A proline at the start of a short helix sat in the middle of the site on the target, a bacterial DUF3088 domain-containing protein. Nonpolar side chains surrounded it, with charged ones farther out, and a 66-residue minibinder lay across them with two helices. Every structure and outcome described here was predicted by computation, and none was measured.

Target: MEKDTLFLLKPDFQDPGKDTRYFCPACAYVEGFLAYYPRVRHSIQVSYVDYPRPRPAIVALLGEAQQGCPVLLLAEGSPTAGIEGVREHGRYRFIDNEVAISRYLAARYGAGVPH

Starting binder: SDFADLSNEEWVAKQMRIMRQYRQERRRQGGDGAEAEIQRDLRFAMRIMKQILADRIEDRAAQAQQ

Modelled complex:
Amino acid sequence: MEKDTLFLLKPDFQDPGKDTRYFCPACAYVEGFLAYYPRVRHSIQVSYVDYPRPRPAIVALLGEAQQGCPVLLLAEGSPTAGIEGVREHGRYRFIDNEVAISRYLAARYGAGVPH
Amino acid sequence: SDFADLSNEEWVAKQMRIMRQYRQERRRQGGDGAEAEIQRDLRFAMRIMKQILADRIEDRAAQAQQ
């Protein structure tokens, strides 16, 4: 991956056979951060995925057990030294928490840090 | 069945099964524009799988030389 890639759930998803529409609050958190800082949004790749599992791109990168969103897949050259919350699957490194994702992006691309 | 335990052939077969499961589930749910979204998402997943397979081949060749 040449850019850091952020996977987010598309909003307005439903459970099978039910009418209620949902959104992922953790994904909305990072989406709000990106809305505040469009320069960061344009520095990374954002990929929206559908709620139902399996989520094939995430499975291929991070395995079946790590399909949660939001998840930031770090590009090959992205710094990880001293960064809290970086996890690994094979050669791939990722952050799977909305606050940690926002902190990382703020530090790397120059934006406000979550309070 | 993590990334390291499968041969490249077994790993690819698993990813192809995952993509088929995704397509079946999305078609079951339906919706306007679902087929276009399915094809876009599958193209992206195939690109990702191809990139990872190249990395796996590289890594295993390097290990065999040690």

The binder's first helix covered that proline, Pro56, and its neighbor Pro54, while the second ran from the target's Lys10 past Phe7 and Leu61 to Arg91. Each trial made one or two swaps in the template, meaning the best design so far, and was compared with it.

Trial 1 combined Tyr22Leu and Asp41Trp. The binder's Tyr22 had hydrogen-bonded to the target's Asp50 and rested on Pro56, while Asp41 lay near the like charge of Asp50. The variant ranked far lower, and the model could not place it reliably. Leucine cannot make the tyrosine's hydrogen bond and tryptophan may have been too bulky, so either swap could have been responsible.

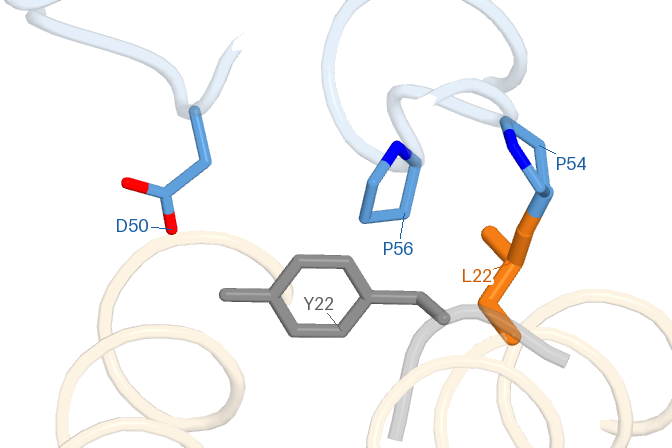
Tyr22Leu, with the old side chain in gray, the new one in orange, and target residues Asp50, Pro54 and Pro56 in blue. These views use one predicted model apiece and draw its polar contacts as dashes; the description keeps to bonds found in a majority of the models.

Trial 2 paired Arg26Trp with Ile52Tyr. The arginine had formed a salt bridge with the target's Asp50, and the isoleucine had touched its Ala60, Leu61 and Tyr92. The pair was computed to be highly unfavorable. No dependable complex emerged, perhaps because one or both rings held the helices away from the surface.

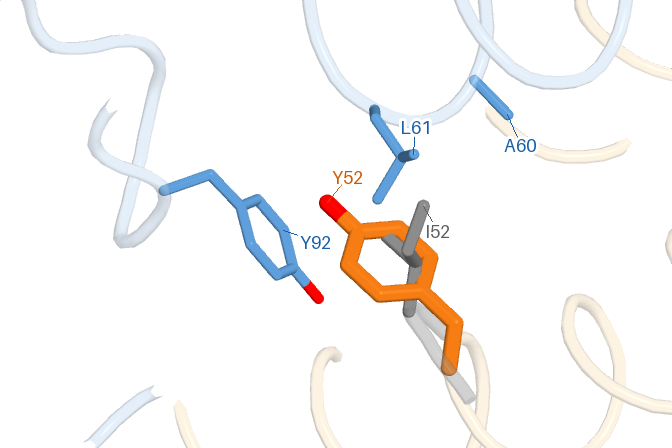
Ile52Tyr, laid onto the template's pose, beside target Ala60, Leu61 and Tyr92.

In trial 3, Gln15Trp replaced a glutamine lying against the target's Ala60, and Tyr22Ile replaced the tyrosine spanning Asp50 and Pro56. By the model, this design was much less likely to bind. Its position was uncertain. Once again an aliphatic residue at 22 had nothing polar to offer Asp50, but the accompanying tryptophan left the cause open.

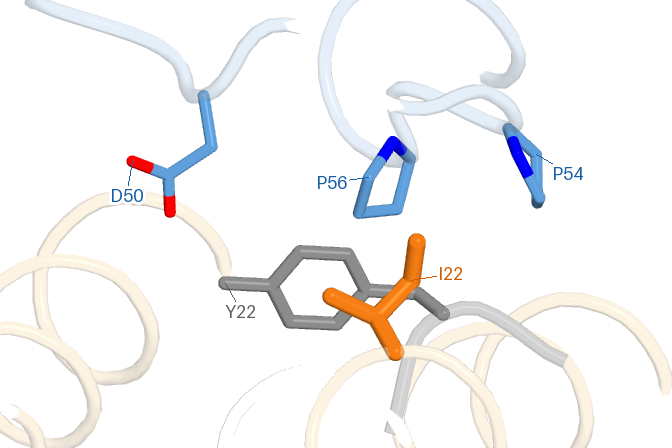
Tyr22Ile near target Asp50, Pro54 and Pro56.

Trial 4 made a single swap, Phe3Asp, in the binder's opening loop, where the phenylalanine had leaned on the target's His89 and Gly90. It ranked far higher and became the template. Asp3 stayed against His89 and added a hydrogen bond to it. A small polar group plausibly suited this edge of the site better than a large hydrophobic ring.

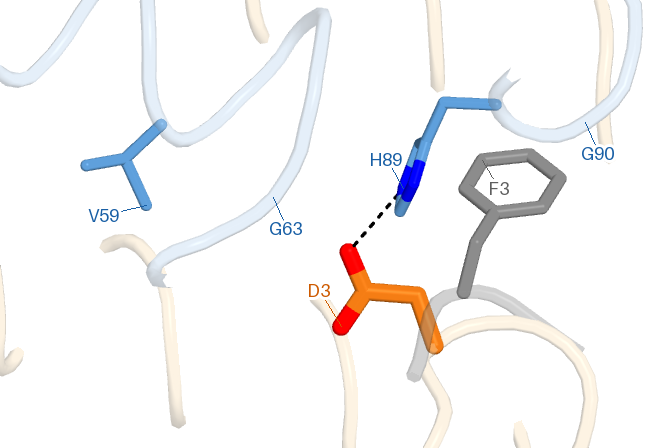
Phe3Asp with target His89 and Gly90.

Trial 5 brought Lys14Asn and Ile18Leu to the first helix. The lysine had paired with the target's Glu64, and the isoleucine had nestled among Pro54, Pro56, Val59 and Glu64. The result was greatly inferior by the score, with no trustworthy binding arrangement. Asparagine lacks the charge for a salt bridge, and leucine branches farther from the backbone than isoleucine. Either difference may have mattered.

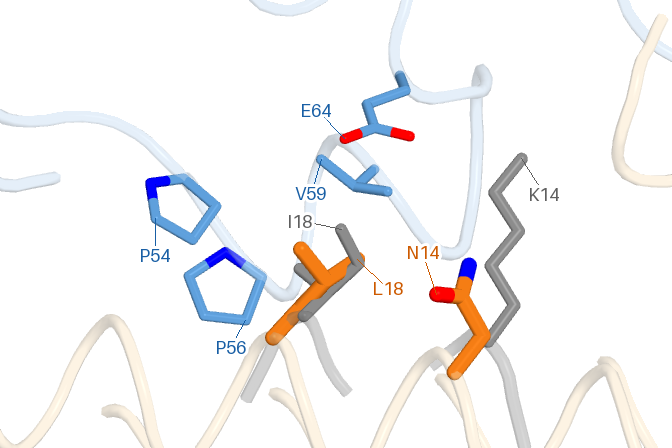
Ile18Leu and Lys14Asn facing target Pro54, Pro56, Val59 and Glu64.

Trial 6 tested Ile18Phe alone, at the position facing the target's Pro54, Pro56, Val59 and Glu64. It ranked far worse. The ring still reached Pro54, Val59 and Glu64 but missed Pro56, and the binder's Lys14 lost both its packing and its salt bridge with Glu64. The ring was probably too large for this hollow and disturbed the contacts next to it.

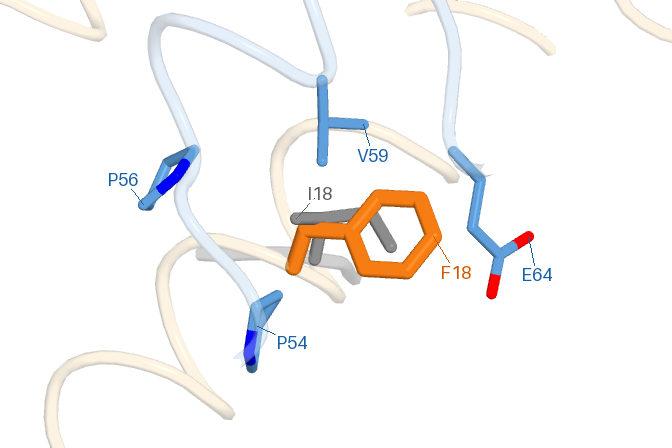
Ile18Phe among target Pro54, Pro56, Val59 and Glu64.

Trial 7 exchanged the same isoleucine through Ile18Tyr and added Asp59Glu, lengthening a binder side chain that formed a salt bridge with the target's Arg91. Predicted binding became much less likely, and the model settled on no clear placement. Because glutamate preserves the charge and phenylalanine had already fared badly at 18, the tyrosine was the stronger suspect.

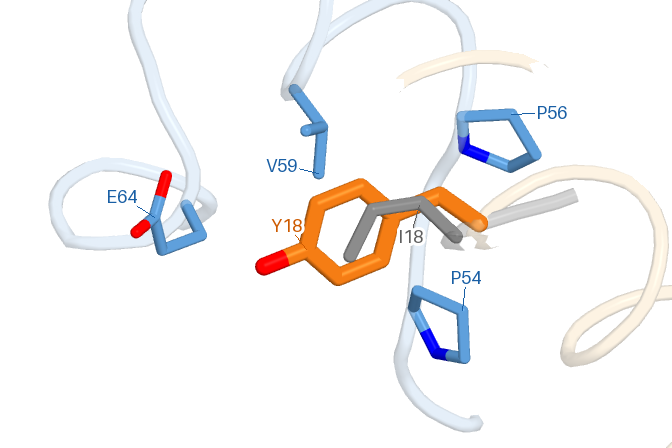
Ile18Tyr beside target Pro54, Pro56, Val59 and Glu64.

In trial 8, Tyr22Arg was the only swap, removing the ring that linked the target's Asp50 and Pro56. The variant ranked far below the template and could not be docked with confidence. A positive charge near an aspartate was evidently not enough. Tyrosine may have served better because one rigid side chain supplied both a flat face for the proline and a hydroxyl for the acid.

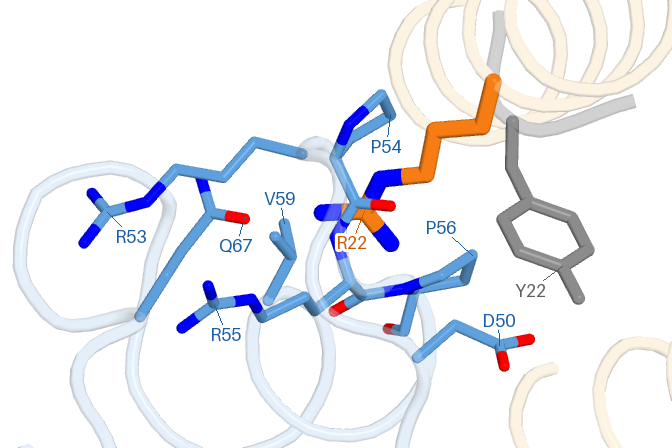
Tyr22Arg, laid onto the template's pose, with target residues including Asp50, Arg53, Arg55 and Pro56.

Trial 9 joined Ile18Met, over the target's prolines, to Asp55Tyr. The binder's Asp55 had lain against the target's Arg91 in a salt bridge and hydrogen-bonded to Tyr92. Together the swaps were computed to be strongly unfavorable, leaving the complex ill defined. Likely costs were the lost negative charge and the exchange of a compact side chain for a flexible one.

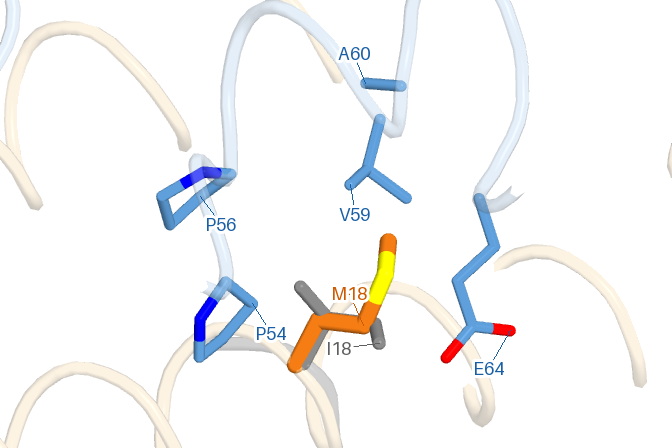
Ile18Met, overlaid on the template's pose, near target Pro54, Pro56, Val59 and Ala60.

Trial 10 introduced Ile52Trp alone, where the second helix met the target's Ala60, Leu61 and Tyr92. This design was far inferior by the score and had no reliable fit. The result suggested too little room for a large ring, which may also have affected the tyrosine in trial 2.

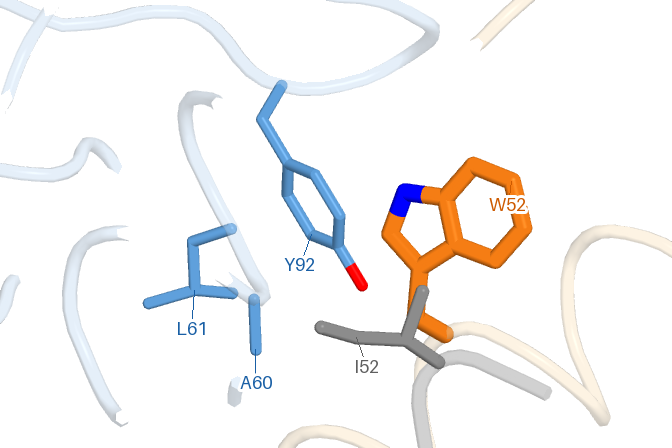
Ile52Trp opposite target Ala60, Leu61 and Tyr92.

Trial 11 combined Ile18Val and Asp41Gln. The isoleucine had touched the target's Pro54, Pro56, Val59 and Glu64, and the aspartate had sat close to Asp50. The variant ranked far better, and both swaps entered the template. Val18 kept the prolines and Val59 but no longer reached Glu64, whose salt bridge with the binder's Lys14 also lapsed. Gln41 hydrogen-bonded to the backbone of the target's Tyr48 and lay against Val49 and Asp50, and the binder's Tyr22 now pressed on Asp50 too. Trading repulsion for a hydrogen bond was a plausible benefit, although neither swap was tested alone.

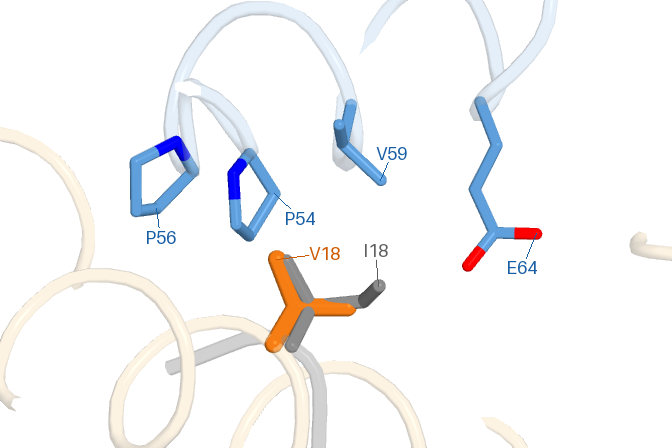
Ile18Val with target Pro54, Pro56, Val59 and Glu64.

Trial 12 applied Gln41Ala to the glutamine bonded to the target's backbone, and Ile48Tyr to a residue touching its Met1 and Leu61. The design ranked lower. Tyr48 retained those partners and added Phe7 and Ala57, whereas Ala41 made no lasting contact. The broader packing may have failed to repay the lost hydrogen bond, or the ring may have carried its own cost.

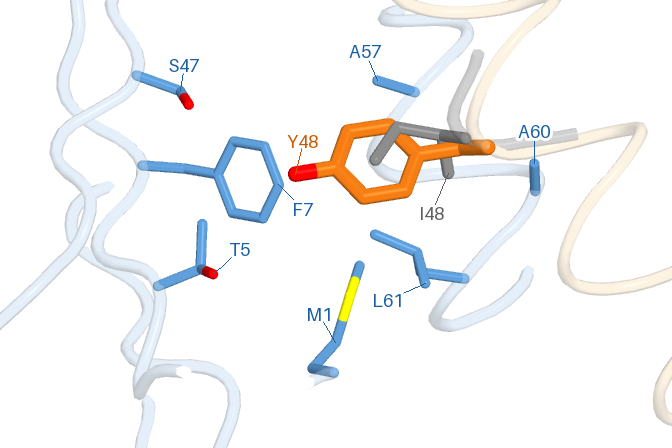
Ile48Tyr among target Met1, Phe7, Ala57 and Leu61.

In trial 13, Arg26Lys altered a residue that held a salt bridge to the target's Asp50 and touched Pro52. The ranking was essentially unchanged, so the template kept its arginine. Lysine preserved the bridge and lay against Asp50 instead of Pro52, suggesting that arginine's particular head group was dispensable.

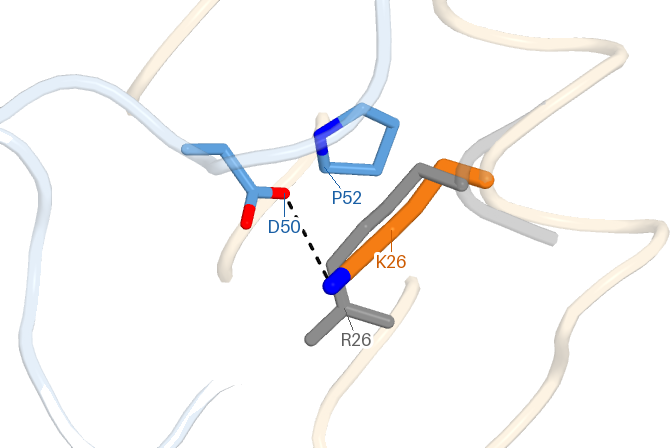
Arg26Lys next to target Asp50 and Pro52.

Trial 14 paired Val18Trp with Gln29Asn. The valine had covered the target's Pro54, Pro56 and Val59, and the glutamine had hydrogen-bonded to the backbone of the target's Gln14. The model judged binding far less likely and gave no firm orientation. Crowding by tryptophan would agree with the other rings tried at 18, though the shorter asparagine may have contributed.

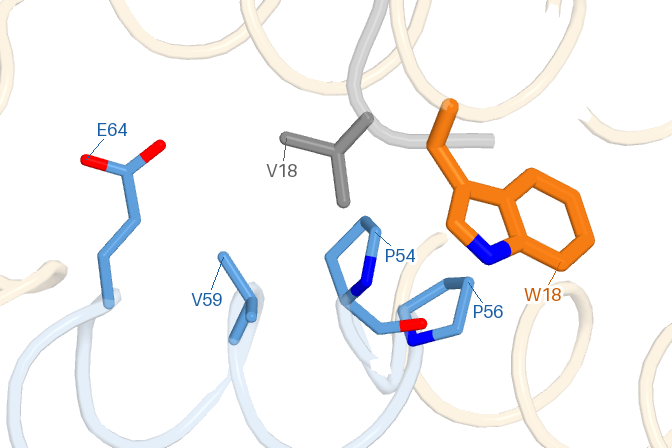
Val18Trp, laid onto the template's pose, facing target Pro54, Pro56, Val59 and Glu64.

Trial 15 made the swaps Arg26Met, opposite the target's Asp50 and Pro52, and Ile52Val, opposite Ala60, Leu61 and Tyr92. It ranked higher and became the template. Met26 gave up the salt bridge but lay along Asp50 and Pro52, while Val52 kept Leu61 and Tyr92. Elsewhere, the binder's Lys14 regained its bridge to Glu64, its Glu25 reached Pro52, and its Ile48 reached Ala57. Its Glu37 and Arg40 also no longer sat near like charges on the target. The smaller side chains may have let the helices settle more comfortably, but the credit belonged to the pair.

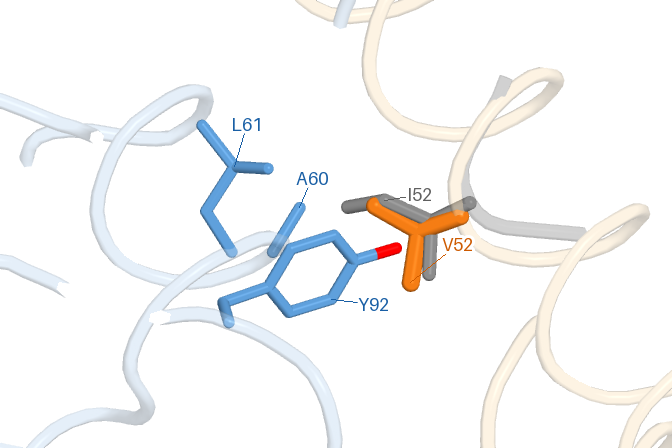
Ile52Val beside target Ala60, Leu61 and Tyr92.

Trial 16 combined Phe44Val and Glu58Leu. The phenylalanine had rested on the target's Phe7, Ser47 and Ala57, and the glutamate had formed a salt bridge with Arg91. The variant ranked about level with the template and was not carried forward. Val44 only grazed Ser47, and Leu58 found no consistent partner. The binder's Ile48 shifted from Met1 to Phe7, but the contacts did not fully explain why the losses cost so little.

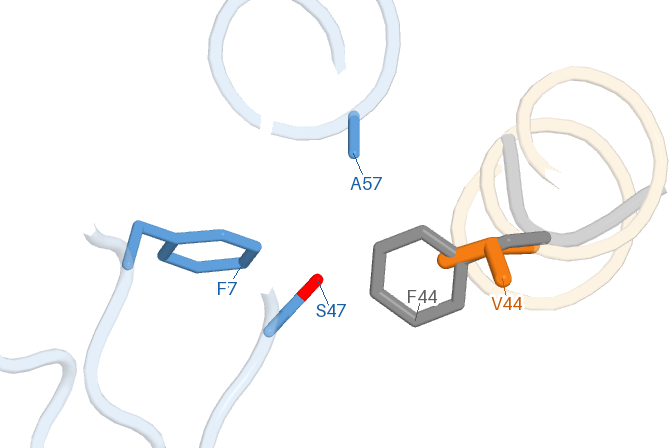
Phe44Val near target Phe7, Ser47 and Ala57.

Trial 17 coupled Tyr22Lys with Met26Tyr. Both old residues had touched the target's Asp50, with the tyrosine also on Pro56 and the methionine on Pro52. The design was inferior by the score. Lys22 hydrogen-bonded to the backbone of Pro52 and Pro54 and ran along Pro54 and Pro56, while Tyr26 took over the hydrogen bond to Asp50. The binder's Glu37 again approached that acid. This repulsion, or the missing ring over Pro56, may have outweighed the new bonds.

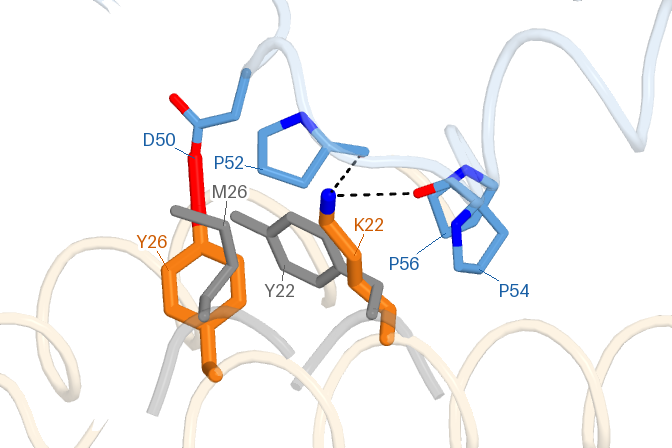
Tyr22Lys and Met26Tyr with target Asp50, Pro52, Pro54 and Pro56.

The best design overall was the template from trial 15, which carried Phe3Asp, Ile18Val, Arg26Met, Asp41Gln and Ile52Val. It ranked far above the start, and its interface was predicted with confidence.

Best binder: SDDADLSNEEWVAKQMRVMRQYRQEMRRQGGDGAEAEIQRQLRFAMRIMKQVLADRIEDRAAQAQQ

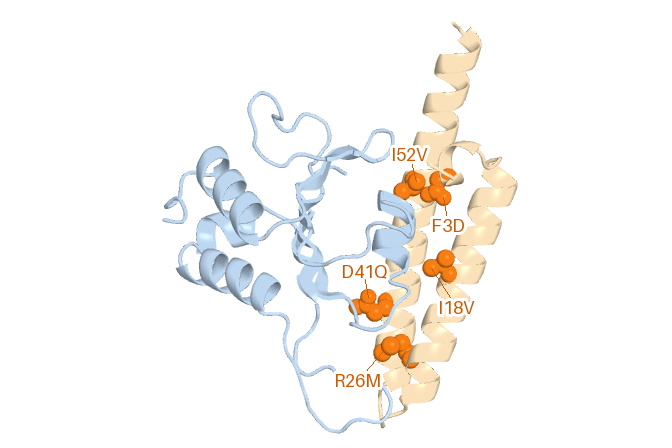
The whole final complex, with the target in pale blue, the binder in pale orange, and side chains that differ from the start as orange spheres.

Against this target, the predictions favored compact, beta-branched side chains at two binder positions: 18, over the target's Pro54, Pro56 and Val59, and 52, against Leu61 and Tyr92. The best design had valine at both, and every variant with a ring at either ranked far lower. Tyrosine was preferred at 22, where it covered Pro56 and hydrogen-bonded to Asp50. Nearby, the favored designs had a neutral glutamine at 41 that reached the target's backbone, and position 26 did not need a positive charge. Aspartate was much preferred to phenylalanine at loop position 3, although its contact with His89 did not persist in the best design.

Around the rim, that design set Lys14 against the target's Glu64, Glu37 against its Lys10, and Asp55, Glu58 and Asp59 against its Arg91, though Glu58 and Phe44 could be replaced together with little effect. Above all, the predictions argued against adding bulk at 18 or 52, removing the tyrosine at 22, and leaving an acidic side chain beside the target's Asp50.